# A nanobody against immunoglobulin-like and fibronectin type III domain-containing protein 1

A glutamate on a loop, next to strands bearing threonines, valines and aromatic rings, marked this site on immunoglobulin-like and fibronectin type III domain-containing protein 1 from Clupeocephala. The binder was a 117-residue nanobody.

Target sequence: MLLVGIKKKSKVPGVMITQYVEEIPEGKSHPDFTRKPIALTIQEGKLAIFKAICVGEPYPTVTWGRNNGEVTDPEKYQPKFDPNSLEHTLEMPNIKSEQADTYKCFAVNEFGKAVVTVMLNIIEVGYKKKKAQATTETR

Starting nanobody: QVQLAESGGGLVQPGGSLRLSCSASGGSFNFFYMGWYRQAPGKQRELVASIQNGGGTTTNYADSVKGRFTISRDNVEKRVYLEMNNLKPEDTAVYYCNAVRRADAYWGQGTQVTVSS

The predicted pose of the binder on its target:
């Protein structure tokens, strides 16, 4: 049974439609990422930027998160939004090694949620490479 | 969990002004994007304004309120505000405070705003 044939009757009070449940009113939609962020490997001290484009009606709230902390410090995390392109960015200037993590971009409205997951890897610029100081058995 | 409470609604004449306030308790206020939604009788809830988490200043407004409404937040007092100027009858609605962290959304009980002669 196709959804199109049922739409006209799904608004009748007291009628149970066990085969398919109307979830989203006409003209509304759950969030969807039409452009997903791409995993990054960035040298410590550089600028890292995640980019995403999201759609949905009502337009969703877009937020950023990470596994091992919060994405809130405005000196480390600068979320931006361009209402013309619908592009959301997370700018991370002067990246620190502790910011290496799995990041997520969330979009939520009253009709649903969307989540994309992306890795940030950081190449450290160390004063001494402690792991590289491990003794080699040569010599 | 987060609890939100709105205040500042009321009856105002067209062209008038109101300031809505939303207090937050529970959870870490700084982690939440905050927003105002409204719902008029017989209509669906719509976004009015939103503001980013933390100390950032990124805001978003519905086209119908741009230039008339201003959202702001006070992270010390854990409050978000909606300054509404040049109010019109079509702004009549229940206004809801909203908080979002990651994919979790929380809502207040709403405050009535009525713009009428």
């Amino acid at each position: 049974m196709l959804l199109v044939g049922i739409k006209k009757k799904s608004k009748v009070p007291g009628v149970m439609i066990t085969q398919y449940v109307e979830e989203i009113p006409e003209g509304k939609s759950h969030p969807d990422f039409t452009r997903k962020p791409i995993a990054l490997t960035i040298q410590e001290g550089k600028l890292a930027i995640f980019k995403a484009i999201c759609v949905g009606e009502p337009y969703p709230t877009v937020t950023w998160g990470r596994n091992n902390g919060e994405v809130t410090d405005p000196e480390k995390y600068q979320p931006k939004f361009d209402p013309n392109s619908l592009e959301h960015t997370l700018e991370m200037p002067n990246i620190k090694s502790e910011q290496a993590d799995t990041y997520k971009c969330f979009a939520v409205n009253e009709f649903g949620k969307a989540v994309v997951t992306v890795m940030l890897n950081i190449i450290e610029v160390g004063y001494k490479k402690k792991k590289a100081q491990a003794t080699t058995e040569t010599r | 969990q987060v609890q939100l409470a709105e205040s500042g609604g009321g009856l105002v004449q067209p062209g008038g002004s109101l300031r809505l306030s939303c207090s937050a308790s529970g959870g870490s206020f700084n982690f939440f994007y905050m927003g105002w939604y409204r719902q008029a009788p017989g209509k669906q809830r719509e976004l009015v304004a939103s503001i980013q988490n933390g100390g950032g200043t990124t805001t978003n407004y519905a086209d119908s309120v741009k230039g008339r409404f201003t959202i702001s937040r006070d992270n010390v007092e854990k409050r978000v505000y909606l300054e509404m100027n040049n109010l019109k009858p079509e702004d009549t609605a229940v206004y809801y405070c909203n908080a979002v962290r990651r994919a979790d959304a929380y809502w207040g009980q709403g405050t009535q705003v009525t713009v009428s002669s």

Numbering is sequential along each chain, with no antibody scheme. Every structure and every effect on binding described here came from computation rather than experiment.

In the starting model, that glutamate, target Glu70, formed a salt bridge with Arg101 of the nanobody's CDR3. Neighbouring CDR3 residues lay against target Thr61, Thr63, Phe106 and Lys113. CDR1 rested on target Thr63, Glu70 and Thr72, while CDR2 hydrogen-bonded to the target backbone at Val71 and Pro79. Each candidate was built from the current lead and compared with it.

## Gly56Ser

The predicted verdict on Gly56Ser, in CDR2, was essentially unchanged binding. The glycine had only grazed target Pro74, and the serine found no lasting partner, so there seemed little to gain or lose. The starting design remained the current lead.

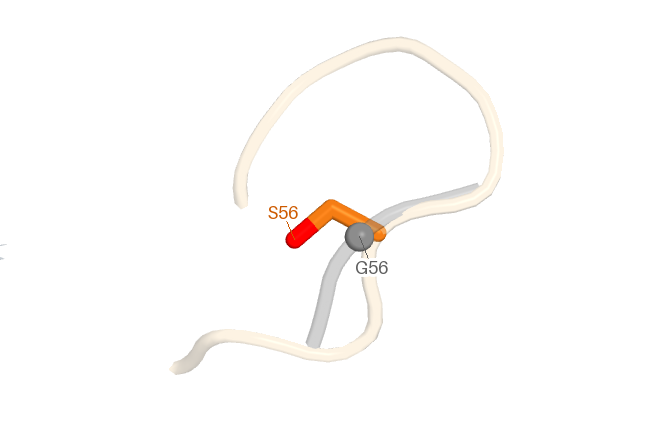
Gly56Ser, with no target residue near enough to draw; close-ups show the old side chain in gray, the new in orange and target residues in blue. In every panel, a dashed line is a polar contact in that particular model; some don't hold up in repeat predictions, and the text doesn't count them.

## Asn53Gln and Ala103Val

This candidate combined Asn53Gln in CDR2 with Ala103Val in CDR3, and modelled binding was enhanced. Asn53 had hydrogen-bonded to the backbone of target Val71; glutamine, a methylene longer, kept that bond and also reached the backbone of Trp64. Val103 lay against target Phe106 and Lys113 as alanine had, but without the backbone hydrogen bond to Lys113.

Elsewhere, binder Tyr33 gained packing against target Thr61, binder Gln44 stopped packing against target Lys28, and binder Arg102 lost its bonds to target Thr63 and Gly69. The longer amide or the larger hydrophobic group may have outweighed those losses, but the credit could not be divided. Both replacements were carried forward in the current lead.

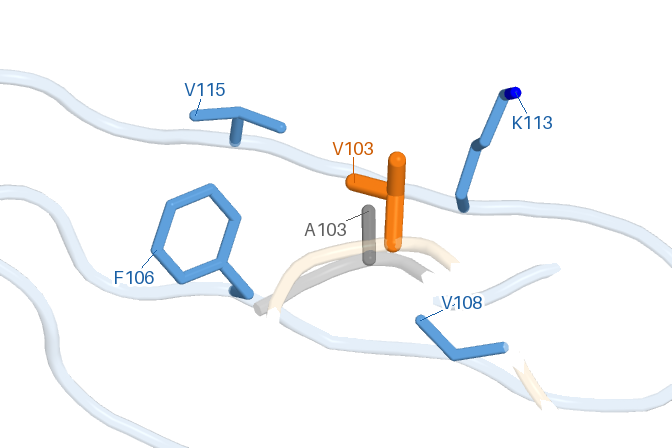
Ala103Val beside target Phe106, Val108, Lys113 and Val115.

## Asn30His

Against the current lead, Asn30His in CDR1 was predicted to bind more weakly. Asparagine had just brushed target Thr72, whereas histidine packed against it. The added contact did not explain the decline, and the replacement was dropped.

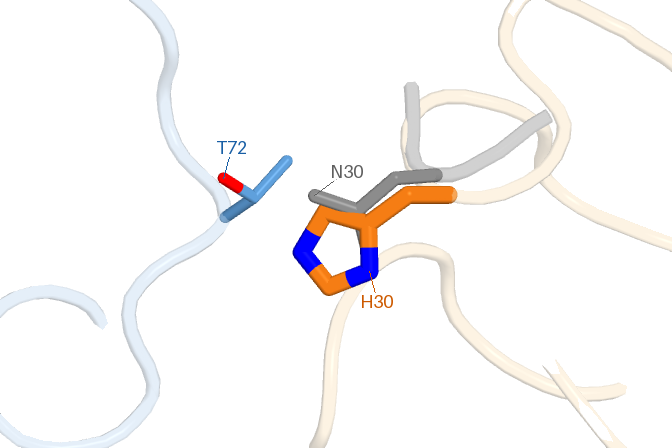
Asn30His beside target Thr72.

## Gly55Thr and Val103Ala

For Gly55Thr in CDR2 with Val103Ala in CDR3, the computed verdict was reduced binding. Gly55 had lightly touched target Thr72 and Pro74; threonine grazed only Pro74. Alanine recovered its backbone bond to target Lys113, and the backbone of binder Arg102 again bonded to target Thr63. Those bonds were evidently not enough. The cost could have come from losing valine's bulk, glycine's flexibility or both, and neither replacement was kept.

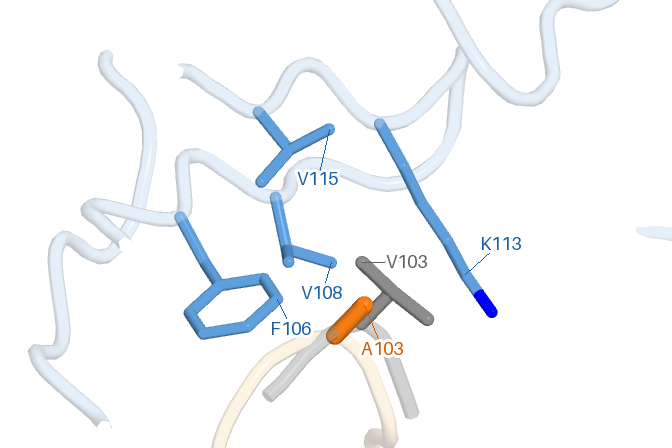
Val103Ala beside target Phe106, Val108, Lys113 and Val115.

## Gly54Ser

When Gly54Ser in CDR2 was examined, predicted binding was greatly diminished. Serine, like glycine, scarcely met target Thr72, but neighbouring binder Gln53 lost its hydrogen bond to the backbone of target Trp64. A side chain here may have altered the shape of the loop. Glycine stayed.

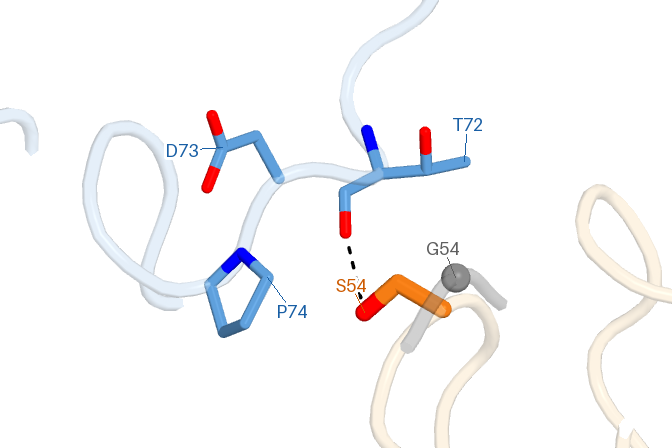
Gly54Ser with target Thr72, Asp73 and Pro74.

## Arg101Gly

Compared with the current lead, Arg101Gly in CDR3 came out far weaker in the prediction. It removed the positive charge that had paired with target Glu70, and the nanobody could no longer be placed reliably. Loss of the salt bridge was the likely cause, though glycine might also have loosened the loop. The candidate was set aside.

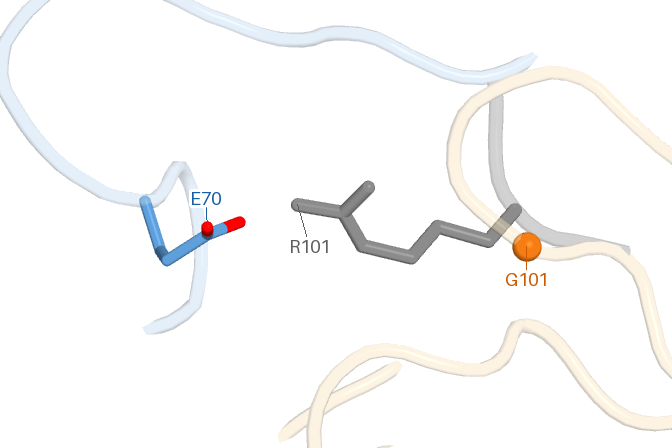
Arg101Gly, laid onto the earlier design's pose, with target Glu70.

## Arg102Leu

The modelled verdict on Arg102Leu, also in CDR3, was sharply reduced binding. Arginine had hydrogen-bonded to the backbone of target Arg66 and leaned on Phe106. Leucine's side chain cannot make such a bond, but the resulting complex was too uncertain to show whether that mattered. Arginine was retained.

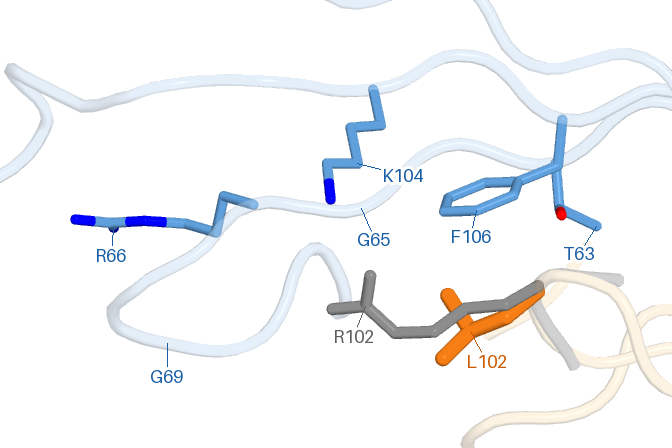
Arg102Leu among target Thr63, Gly65, Arg66, Gly69, Lys104 and Phe106.

## Gln52Glu

Gln52Glu in CDR2 left computed binding about where it was. Both side chains rested against target Pro79. They are nearly the same shape, which suggested that this contact depended little on charge. The current lead kept its glutamine.

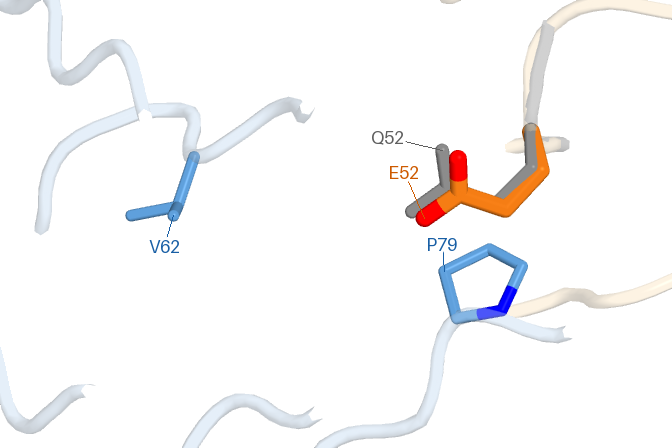
Gln52Glu with target Val62 and Pro79.

## Gly54Leu

Set against the current lead, Gly54Leu was predicted to be far weaker. Despite its size, leucine made only glancing contact with target Thr72, and binder Gln53 again lost its bond to target Trp64. A hydrophobic residue had behaved like the small polar serine, pointing to a need for glycine itself in this part of CDR2. Leucine was not kept.

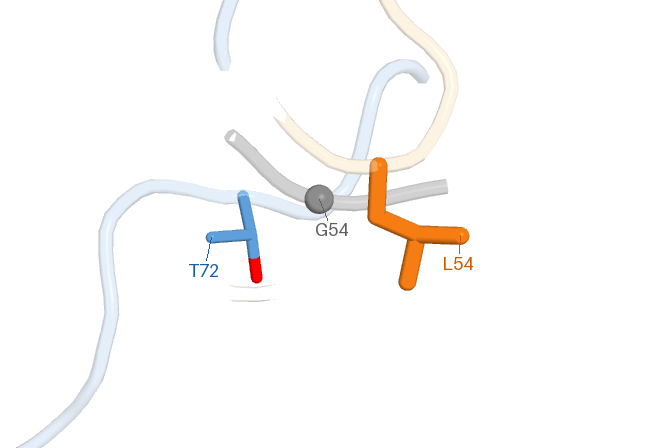
Gly54Leu beside target Thr72.

## Arg102Tyr

The verdict on Arg102Tyr was little change in predicted binding. Tyrosine gave up the bond to target Arg66, but packed against Gly65 and Phe106, hydrogen-bonded to Glu70 and used its backbone to bond to Thr63. Binder Gln53 gained packing against target Thr63 and Trp64, while binder Tyr33 lost its contact with Thr63. Gains and losses may have cancelled, and the current lead stood.

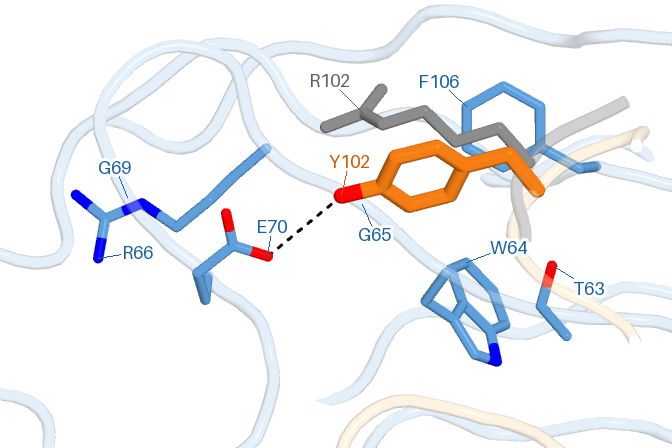
Arg102Tyr among target residues including Thr63, Gly65, Arg66, Glu70 and Phe106.

## Arg102Gly

With Arg102Gly, modelled binding was largely unaffected. The bond to target Arg66 disappeared, and glycine merely skimmed Thr63, Phe106 and Val108, while binder Gln53 gained packing against target Trp64. Since the whole side chain could go, lost arginine contacts could hardly account for the leucine result. Leucine's branched shape may have fitted poorly, though the contacts did not establish this. The current lead was unchanged.

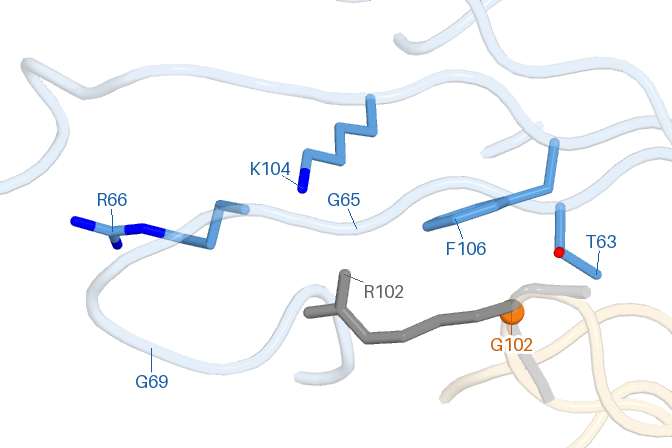
Arg102Gly among target Thr63, Gly65, Arg66, Gly69, Lys104 and Phe106.

## Tyr33Leu

Relative to the current lead, Tyr33Leu in CDR1 was computed to be roughly equivalent. Leucine covered target Thr61 and Thr63 as tyrosine had. Threonines offer methyl groups for packing, and apparently neither a ring nor a hydroxyl was needed to meet them. The replacement was not carried forward.

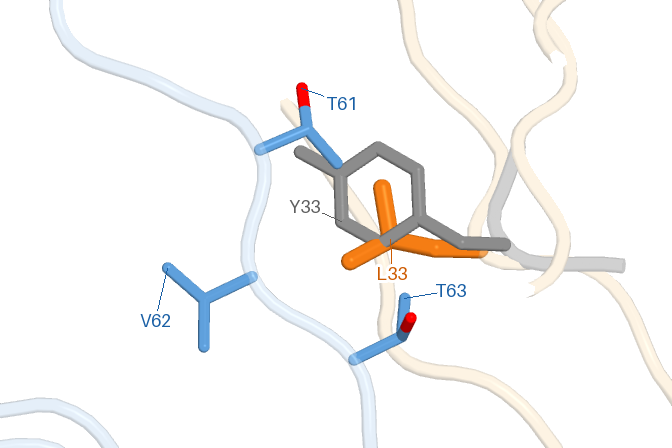
Tyr33Leu against target Thr61, Val62 and Thr63.

## Tyr33Trp

For Tyr33Trp, the predicted verdict was much poorer binding. Tryptophan kept the contact with target Thr63 but lost Thr61, and binder Gln53 no longer bonded to target Trp64. The indole was perhaps too broad to sit on this strand without disturbing CDR2. Tyrosine stayed.

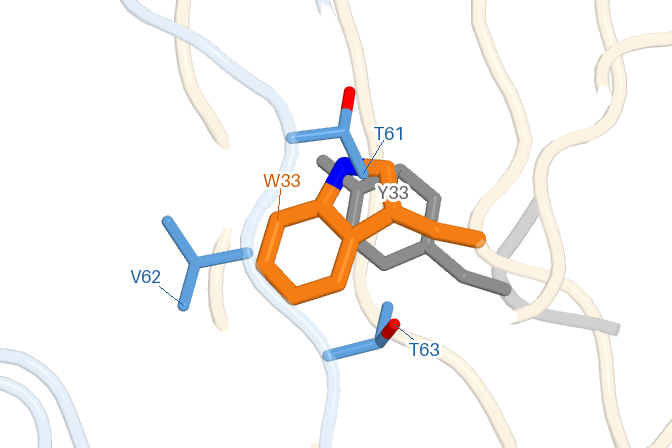
Tyr33Trp against target Thr61, Val62 and Thr63.

## Arg101Ser

Arg101Ser was examined next, and it severely diminished expected binding. Serine has neither the reach nor the charge to replace the salt bridge to target Glu70, and no dependable binding arrangement emerged. Its agreement with the glycine result made the missing arginine a better explanation than loop flexibility alone. It was discarded.

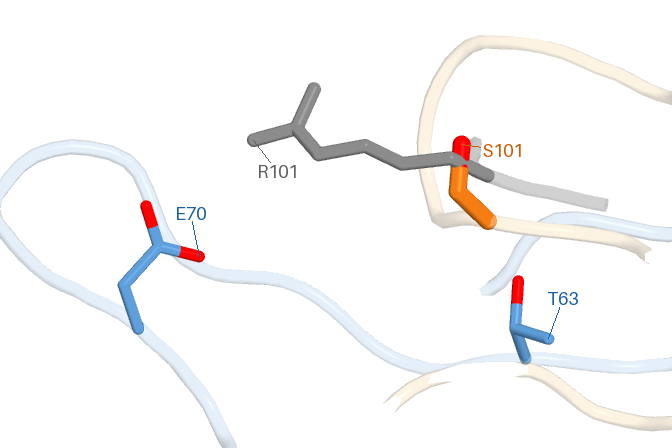
Arg101Ser with target Thr63 and Glu70.

## Gly54Asp

Beside the current lead, Gly54Asp was far weaker in the model. Where glycine had grazed target Thr72, aspartate also brushed Pro74 and Pro79, without any firm contact. This time binder Gln53 did not lose its bond to target Trp64, so that loss could not explain every result at position 54. More plausibly, the loop needed glycine's small size or backbone freedom. Glycine was kept.

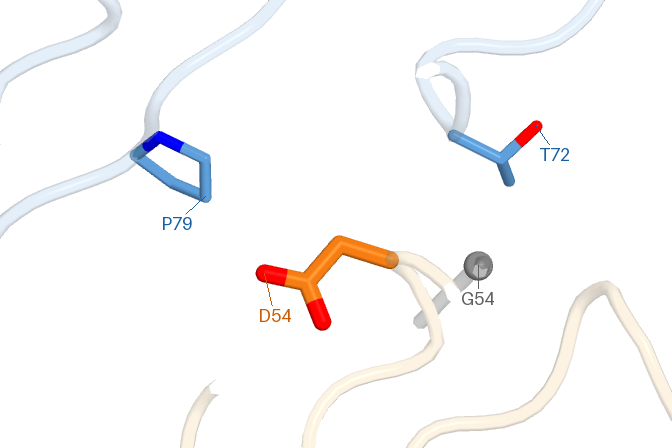
Gly54Asp with target Thr72 and Pro79.

## Val100Ala

The computed verdict on Val100Ala, in CDR3, was greatly reduced binding. Valine had sat against target Thr61; with alanine, the nanobody's position on the target became uncertain. The branched side chain may have both filled space against the strand and braced CDR3, and it remained in the current lead.

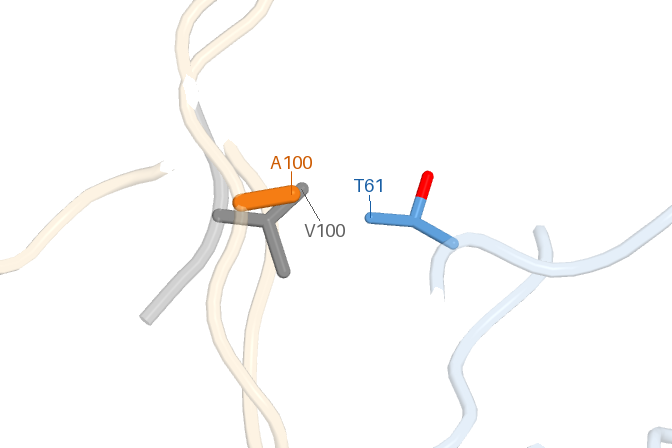
Val100Ala, laid onto the earlier design's pose, with target Thr61.

## Thr58Ser

Thr58Ser, in CDR2, enhanced predicted binding. Threonine had hydrogen-bonded to the backbone of target Pro79 in the starting model, but in the current lead it hardly reached that residue. Serine made the bond again, perhaps because its hydroxyl could orient more freely without the adjacent methyl group. This candidate became the current lead.

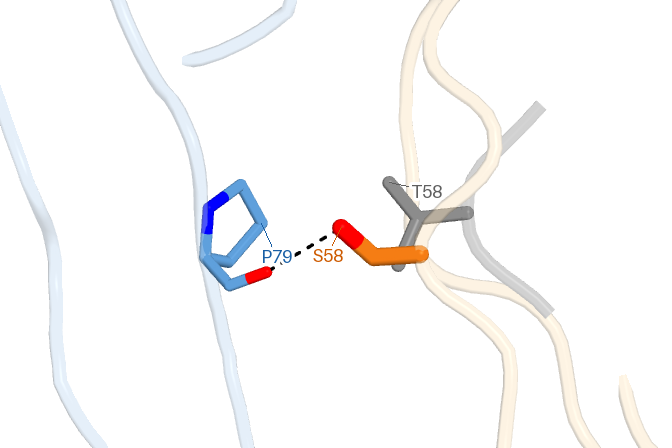
Thr58Ser beside target Pro79.

## Asn53Gln, Thr58Ser and Ala103Val together

The best design overall carried these three replacements. It was predicted to bind far better than the starting nanobody, and its interface was modelled with confidence.

Final nanobody: QVQLAESGGGLVQPGGSLRLSCSASGGSFNFFYMGWYRQAPGKQRELVASIQQGGGTSTNYADSVKGRFTISRDNVEKRVYLEMNNLKPEDTAVYYCNAVRRVDAYWGQGTQVTVSS

In this complex, binder Gln52 also hydrogen-bonded to the backbone of target Val62, and binder Gly55 paired backbone to backbone with target Thr72. From the framework, Asn60 lay against target Phe81 and Gln44 bonded to target Lys28.

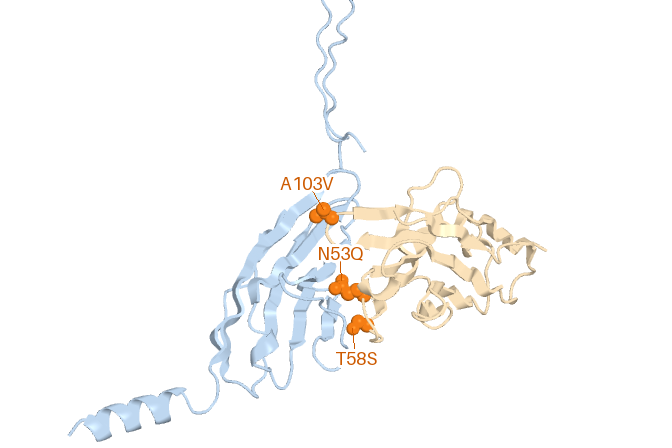
The whole final complex, with the target in pale blue, the binder in pale orange and side chains that differ from the start as orange spheres.

## What this target wanted from a binder

In CDR3, the predictions favored a long, positive arginine at 101 facing target Glu70 and a valine at 100 against target Thr61. Shortening either was very costly. Binder position 102 accepted arginine, tyrosine or glycine, but not leucine.

In CDR2, they favored polar side chains able to reach the target's exposed backbone: serine at 58 for Pro79, and glutamine at 53 for Trp64 and Val71. The glutamine's benefit was seen only together with binder Val103, which packed against target Phe106 and Lys113. Binder position 54 was best left as glycine, since polar, hydrophobic and acidic replacements all fared far worse. Glutamate at 52 and serine at 56 made little difference.

In CDR1, the predictions favored tyrosine or leucine at 33, spanning target Thr61 and Thr63, and argued against tryptophan there or histidine at binder position 30.